# Designing a minibinder for a CDGSH iron-binding domain

The target is a bacterial iron-binding zinc finger CDGSH type domain-containing protein.

Target sequence: MAEPIPAQKSPYAVDVTAGKKYFWCACGRSKGQPFCDGSHKGTGLAPIAWDAKVSEQVYFCGCKSTHTKPLCDGTHNAL

Starting binder sequence: SYEVLVNNLPEMDDEDFEIVAQNVANAVDDILVEKNGDREKIMKAYEAMIKKGAKDPKARAAFIKLAKKVLGL

The predicted pose of the binder on its target:
């Protein structure tokens, strides 16, 4: 089981659309952050599905250490 | 950022294809809706294409070609 690696310290601001499902990169290896690009394969980590209930700007975790996956909780400030 | 996702699609297993293709479709359908497309119709069409493309290489290639065209890749 590999440990997540930070993709970037700060979160990724994304404009999401109500009714869409987003697959967040939990492993940090995706070259298309913050979303899964398949690079998790073989790590023992899996992307996290997140359903947008409203159209809004959200902040997906970039450091991969948030306690509220997949969204930023400020943990990146302590790294 | 979506270019990498699209370029990775041809060699994925069925499960990963559905996951990553959905991330790609999220970006593609926003562009099509902006051009006065019907969001519900577009989203349903992409859902069907993704499910078919997970199991059928010809359908997968068609999805990838369309996504590249819309995204300007």
């Amino acid at each position: 089981m590999a440990e997540p690696i930070p993709a970037q310290k700060s979160p990724y601001a994304v404009d999401v659309t109500a009714g869409k499902k987003y697959f967040w990169c939990a492993c940090g290896r995706s070259k298309g952050q913050p979303f899964c690009d398949g690079s998790h394969k073989g790590t023992g980590l899996a992307p996290i599905a997140w359903d947008a209930k409203v159209s809004e700007q959200v902040y997906f975790c970039g450091c991969k250490s948030t306690h509220t996956k997949p969204l930023c909780d400020g943990t990146h400030n302590a790294l | 950022s979506y270019e990498v996702l699209v370029n990775n699609l041809p060699e994925m297993d069925d499960e990963d294809f559905e996951i990553v293709a959905q991330n790609v479709a999220n970006a593609v359908d926003d562009i099509l809706v902006e051009k006065n497309g019907d969001r519900e119709k577009i989203m349903k069409a992409y859902e069907a294409m993704i499910k078919k493309g997970a199991k059928d290489p010809k359908a997968r290639a068609a999805f990838i070609k369309l996504a590249k065209k819309v995204l300007g890749l």

Every structure here is a computed model, and every binding outcome is a prediction rather than a measurement.

## The edges and center of the interface

The first candidate puts isoleucine in place of the binder's Val4, which rests against target Lys31, and asparagine in place of Asp29, which forms a salt bridge with target Lys20. In the prediction, this pair looks like a large step backward. No reliable pose emerges. Neutralizing Asp29 removes a charge attraction, but either change could be responsible.

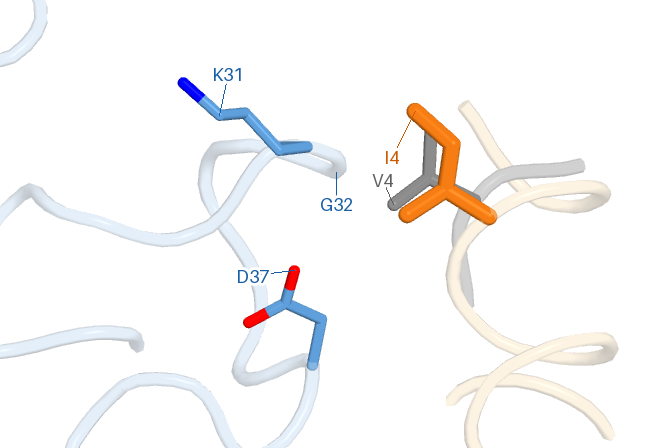
Isoleucine in place of Val4, near target Lys31, Gly32 and Asp37, with the old side chain gray, the new one orange and target residues blue. In every panel, a dashed line is a polar contact in that particular model; the text counts only contacts that most of the models share.

The starting design remains the parent, the best design so far, on which each candidate is built. Isoleucine in place of Val4 now comes with threonine in place of Tyr46, a third-helix residue with no lasting target contact. Predicted binding falls relative to the parent. Ile4 still meets target Lys31 and Thr46 makes no steady contact, so the interface offers little explanation.

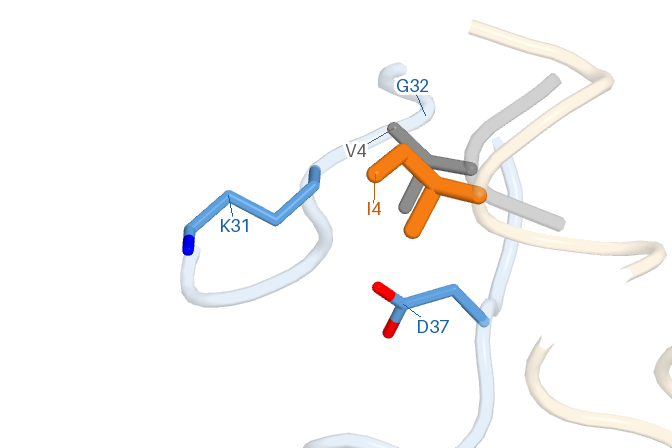
Isoleucine in place of Val4, with target Lys31, Gly32 and Asp37.

Next comes threonine in place of Val20, which packs from the binder's second helix against target Cys36 and Asp37. Here the change lowers predicted binding. Thr20 only grazes those residues, and binder Asn23 loses its hydrogen bond to the Cys36 backbone. The two side chains are similar in shape, so this spot probably prefers a methyl group to a hydroxyl.

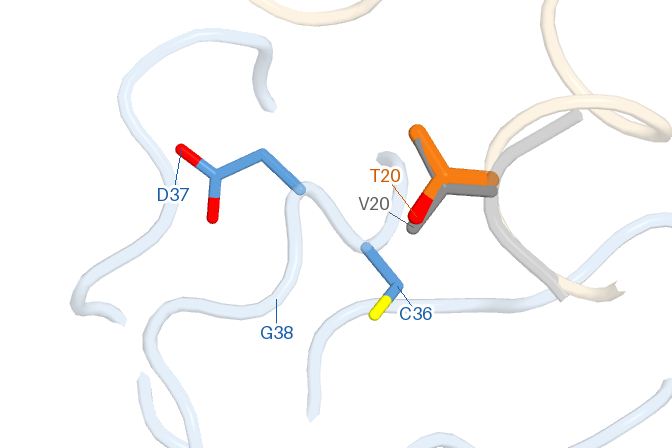
Threonine in place of Val20, with target Cys36, Asp37 and Gly38.

The following candidate has serine in place of Val4, the binder's contact with target Lys31. The models suggest that this probably improves binding. Ser4 keeps that contact and adds a hydrogen bond to target Asp37, whose carboxylate is a likely reason a small hydroxyl suits the position. This candidate becomes the parent.

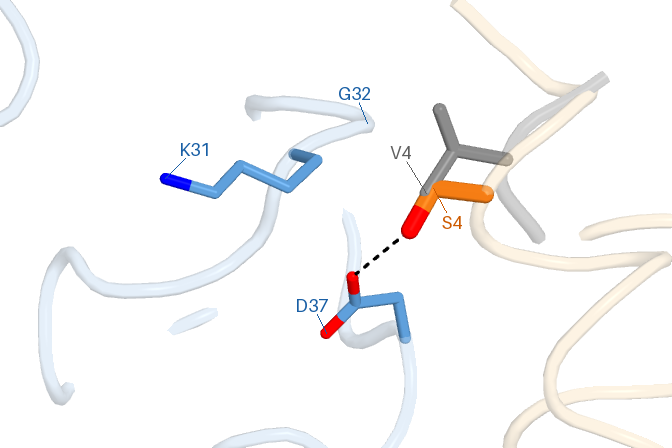
Serine in place of Val4, with target Lys31, Gly32 and Asp37.

## Around target Asp37 and Lys20

Arginine in place of Leu5 is combined with tryptophan in place of Gln22. The binder's leucine lies against target Gly32 and Asp37, and its glutamine against target Phe23. Together the changes greatly weaken predicted affinity. Arg5 touches target Phe35 and Asp37 without forming a salt bridge, while Trp22 keeps Phe23 and hydrogen-bonds to the target's Lys21 backbone. Binder Tyr2 loses contact with Phe35. The larger side chains may fit poorly despite their new contacts, though neither can be singled out.

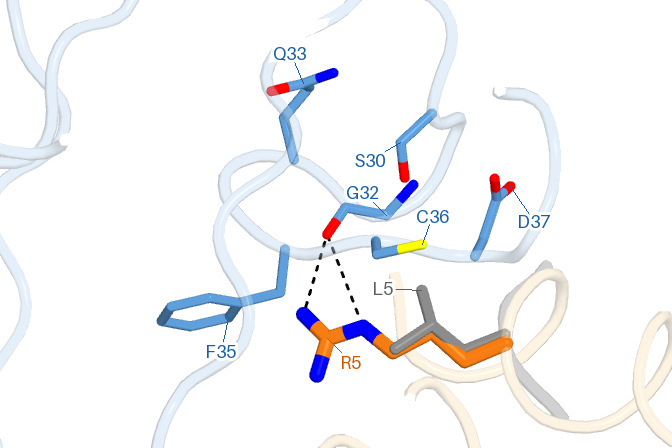
Arginine in place of Leu5, with target Gly32, Phe35, Cys36 and Asp37.

With glutamate in place of Leu5, that same contact with target Gly32 and Asp37 is changed alone. The predicted effect on binding is negative. Glu5 touches both residues, but sets a negative charge beside Asp37. Repulsion is a plausible cause, and a salt bridge regained between binder Asp29 and target Lys20 does not make up the loss.

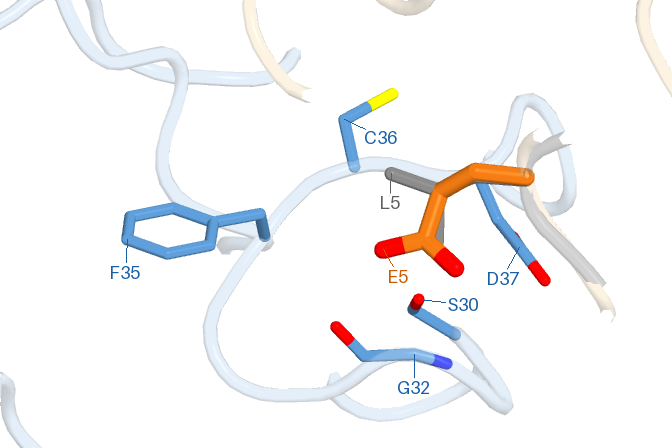
Glutamate in place of Leu5, with target Gly32, Phe35, Cys36 and Asp37.

The next candidate has threonine in place of Asn8, which hydrogen-bonds to the backbone of target Asp37, and tyrosine in place of Asp29, which in this parent only brushes target Lys20. The modeled result looks like a major setback. Thr8 and Tyr29 merely rest against those partners, and binder Ser4 also loses its bond to Asp37. The cost may come from the missing hydrogen bonds, the missing charge near Lys20, or both.

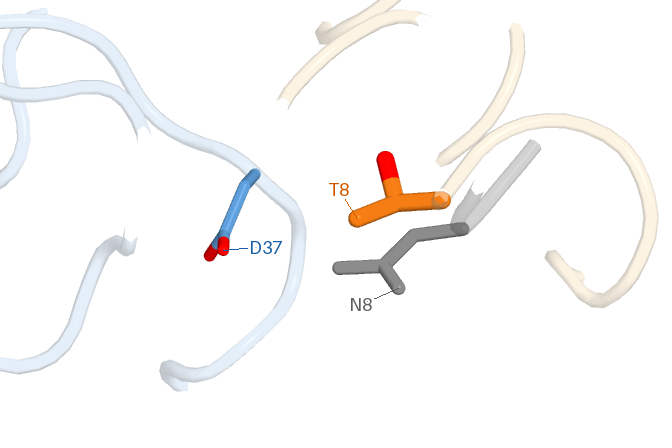
Threonine in place of Asn8, with target Asp37.

Arginine in place of Asn8, the backbone partner of target Asp37, is paired with glutamate in place of Arg39, which touches target Thr17 and sits near the like-charged Lys20. Expected binding is down against the parent. Arg8 keeps the backbone bond and adds a salt bridge to Asp37, but binder Ser4 trades its own bond to Asp37 for one to the target's Lys31 backbone. Glu39 has no steady contact. Charges that look favorable on paper may not repay the contacts they displace.

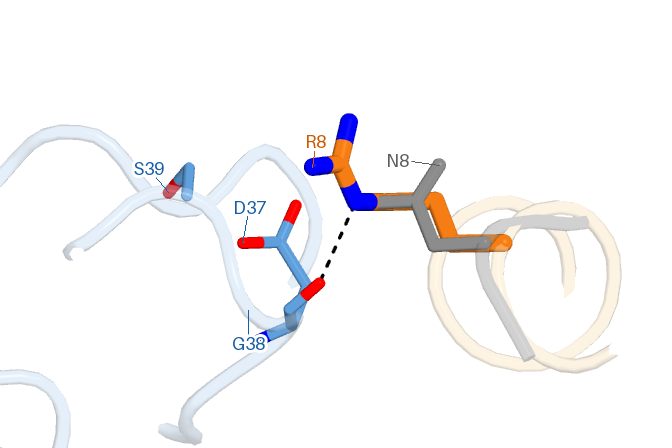
Arginine in place of Asn8, with target Asp37, Gly38 and Ser39.

Along the second helix, alanine in place of Gln22 accompanies glycine in place of Asn26. Binder Gln22 leans on target Phe23, while Asn26 packs against target Lys20 and Tyr22 and hydrogen-bonds with Lys20 and the Lys21 backbone. Here the changes sharply lower predicted binding. The complex cannot be modeled with confidence. Removing both side chains probably strips away much of the grip on this target strand, and glycine may also loosen the helix.

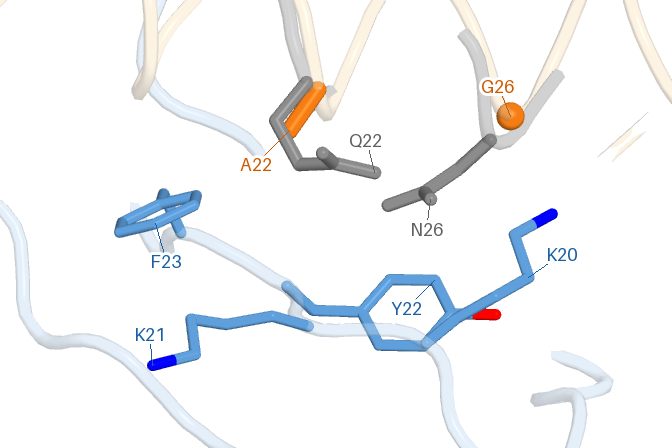
Glycine in place of Asn26 and alanine in place of Gln22, with target Lys20, Lys21, Tyr22 and Phe23.

## The first helix and the acidic patch on the second

Glutamate in place of Ser4 alters the binder residue that touches target Lys31 and hydrogen-bonds to target Asp37. By the models, this probably impairs binding. Glu4 still meets Lys31 but forms no salt bridge with it, and the bond to Asp37 is gone. A hydrogen-bond donor appears more useful here than a negative charge.

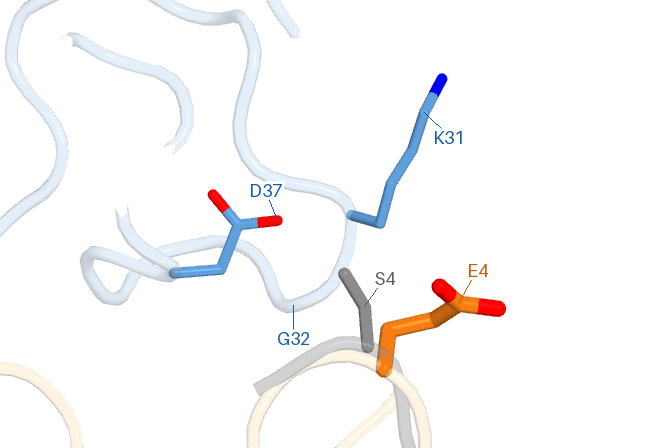
Glutamate in place of Ser4, with target Lys31, Gly32 and Asp37.

Valine in place of Ser4, the neighbor of target Lys31 and Asp37, comes with aspartate in place of Pro10, which has no regular target contact. The pair weakens computed affinity. Val4 touches only Lys31, and Asp10 stays out of the interface. The result agrees with the earlier comparison of valine and serine, although Asp10 may contribute.

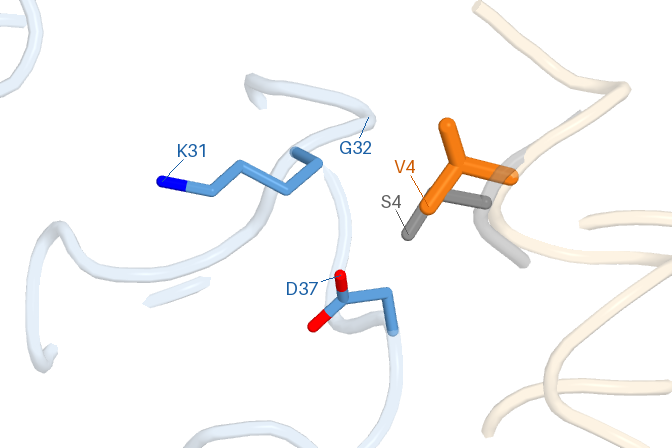
Valine in place of Ser4, with target Lys31, Gly32 and Asp37.

Glutamate in place of Asp30 is then tried with glutamate in place of Arg39. Binder Asp30 forms a salt bridge with target Lys20, and Arg39 lies near that lysine while touching target Thr17. The expected effect on binding is unfavorable. Both glutamates make only glancing contact, and the bridge to Lys20 passes to binder Asp29. Placement of the charge may matter more than its amount, but the two changes cannot be separated.

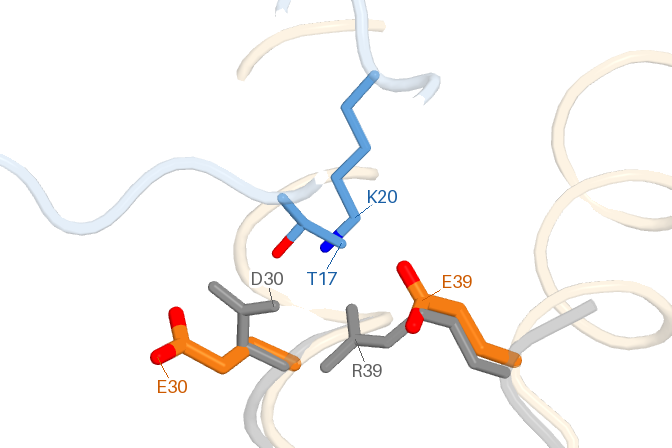
Glutamate in place of both Arg39 and Asp30, with target Thr17 and Lys20.

Another candidate has glutamine in place of Tyr2, which packs against target Phe35, and methionine in place of Leu5, which meets target Gly32 and Asp37. In the models, this looks like an improvement. Gln2 has no steady contact and Met5 touches only Asp37, yet binder Ser4 gains a hydrogen bond to the Gly32 backbone and binder Asp29 bridges to target Lys20. The pair may let the binder settle more favorably. Both changes pass into the new parent.

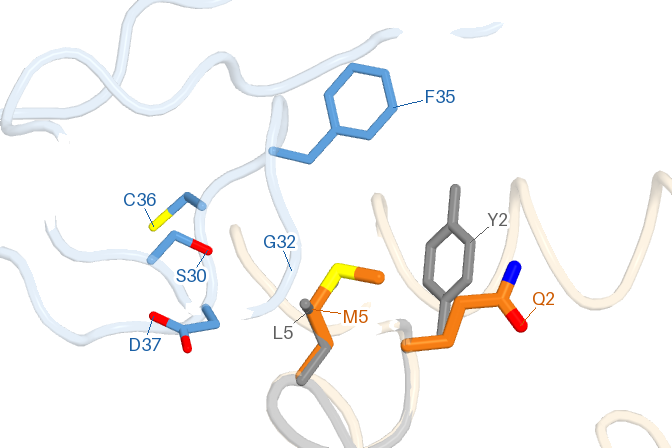
Methionine in place of Leu5 and glutamine in place of Tyr2, with target Gly32, Phe35, Cys36 and Asp37.

Tryptophan in place of Asp29 changes a binder residue that now both packs against target Lys20 and forms a salt bridge with it. Predicted binding drops far below the parent's. Trp29 still lies against the lysine but cannot pair with its charge, and binder Met43 loses contact with it. Packing alone seems a poor substitute for the carboxylate.

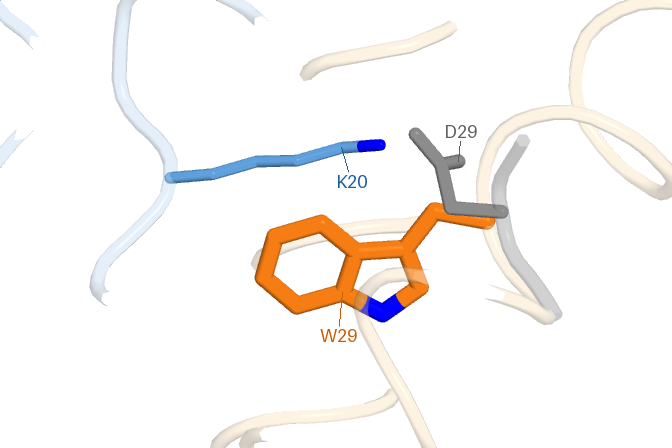
Tryptophan in place of Asp29, with target Lys20.

## Nonpolar contacts and their polar neighbors

Serine in place of Glu11, which has no persistent target contact, is combined with methionine in place of Ile19, which packs against target Phe23, Cys36 and Pro47. Here the changes raise predicted binding. Met19 keeps Phe23 and Pro47 but leaves Cys36, and binder Gln22 gains a contact with target Lys21. Flexible methionine may fit this nonpolar patch better, although Ser11 could help without touching the target. This candidate becomes the parent.

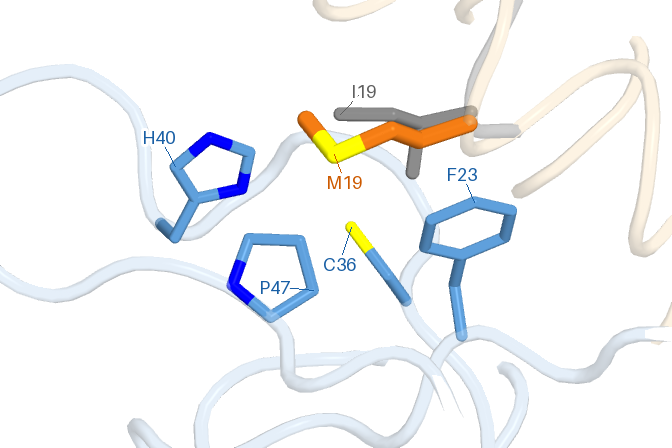
Methionine in place of Ile19, with target Phe23, Cys36, His40 and Pro47.

Asparagine in place of Ser4 is paired with tryptophan in place of Asn8. The binder's serine hydrogen-bonds to target Asp37 and the Gly32 backbone, and Asn8 to the Asp37 backbone. The computed outcome is that these changes probably impair binding severely. Asn4 touches only target Lys31, and Trp8 hardly reaches Asp37. Losing the hydrogen bonds that hold the first helix to this target loop is the likely cause.

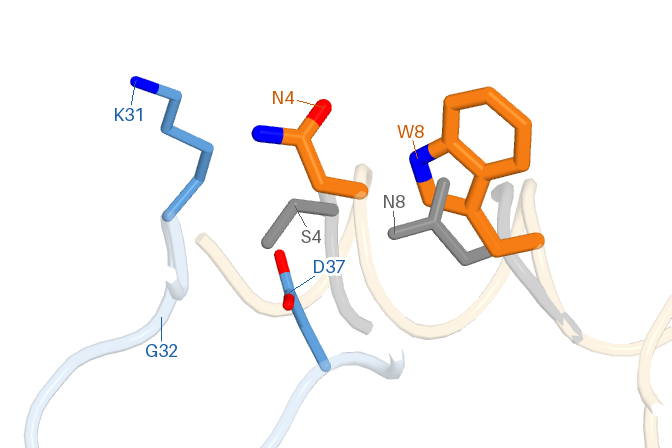
Asparagine in place of Ser4 and tryptophan in place of Asn8, with target Lys31, Gly32 and Asp37.

Valine in place of Asn23 changes a binder residue that packs against target Phe23 and Phe35 and hydrogen-bonds to the backbones of target Phe23 and Cys36. Modeled affinity for the target weakens greatly. Val23 retains both aromatic contacts, but its side chain cannot make hydrogen bonds. Despite the nonpolar neighbors, this position appears to need a polar group that satisfies the target's backbone.

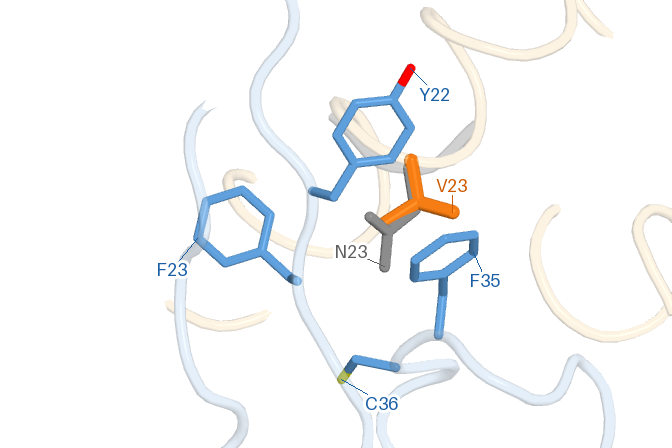
Valine in place of Asn23, with target Tyr22, Phe23, Phe35 and Cys36.

Glycine in place of Asp29 removes one of the binder side chains that bridge to target Lys20. The predicted effect on binding is strongly negative. Gly29 makes no lasting contact. Glycine may weaken the helix, but since bulky tryptophan also fares badly, the missing carboxylate is the simpler explanation.

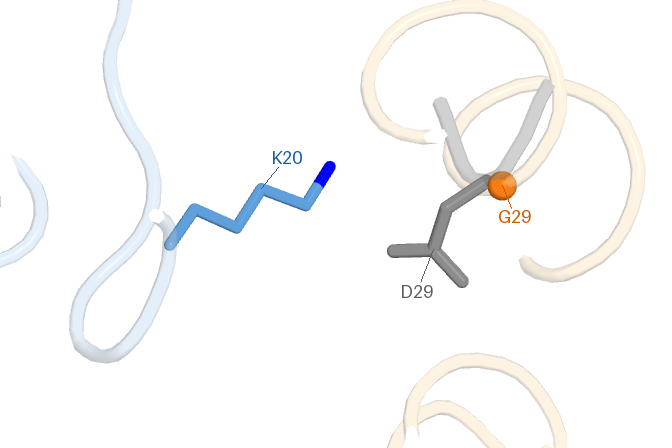
Glycine in place of Asp29, with target Lys20.

Serine in place of Met19, which rests on target Phe23 and Pro47, comes with valine in place of Asp29, the salt-bridge partner of target Lys20. In the prediction, this looks like a long step backward. Ser19 reaches only Phe23, and Val29 has no steady contact. Reduced nonpolar packing may contribute, but losing Asp29 could account for the result by itself.

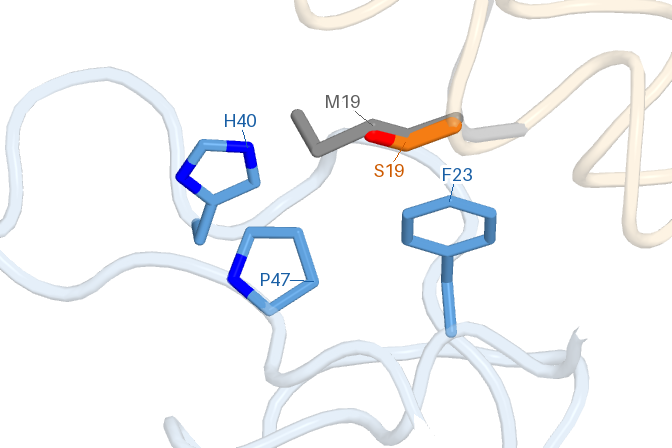
Serine in place of Met19, with target Phe23, His40 and Pro47.

## What the target wants from a binder

The best design has glutamine in place of Tyr2, serine in place of Val4, methionine in place of Leu5, serine in place of Glu11 and methionine in place of Ile19. Its interface is modeled with confidence, and it is predicted to bind far better than the starting design.

Final binder sequence: SQESMVNNLPSMDDEDFEMVAQNVANAVDDILVEKNGDREKIMKAYEAMIKKGAKDPKARAAFIKLAKKVLGL

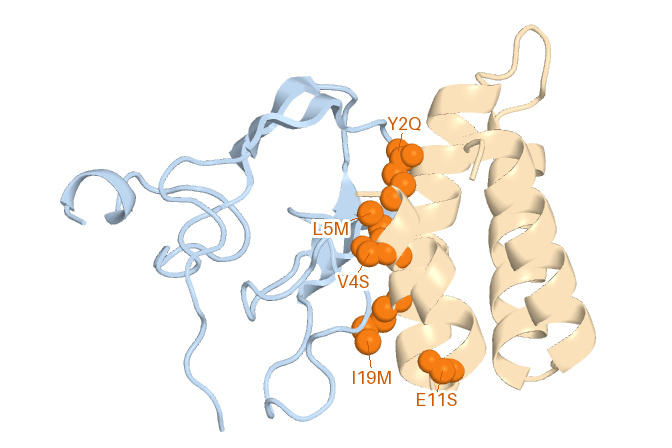
The whole final complex, with the target pale blue, the binder pale orange and the side chains that differ from the start as orange spheres.

Along the binder's first helix, the predictions favor small, well-placed hydrogen-bonding groups: Ser4 for target Gly32 and Asp37, and Asn8 for the Asp37 backbone, though position 8 is only ever changed alongside another. An uncharged side chain seems to suit binder position 5, while the aromatic ring at position 2 appears dispensable.

On the second helix, they favor nonpolar residues at positions 19 and 20, with methionine against target Phe23 and Pro47 and valine against target Cys36 and Asp37. Binder Asn23 supplies hydrogen bonds to the target backbone, as does Asn26, on less direct evidence. Target Lys20 calls for aspartate at binder position 29, supported by Asp30. Binder Asp13 and Asp16 pair with target Lys41, but their importance is untested.

The predictions argue against placing acidic side chains at binder positions 4 and 5 near target Asp37, making position 20 polar, removing the charge at position 29, or trading the backbone hydrogen bonds of Asn23 for packing alone.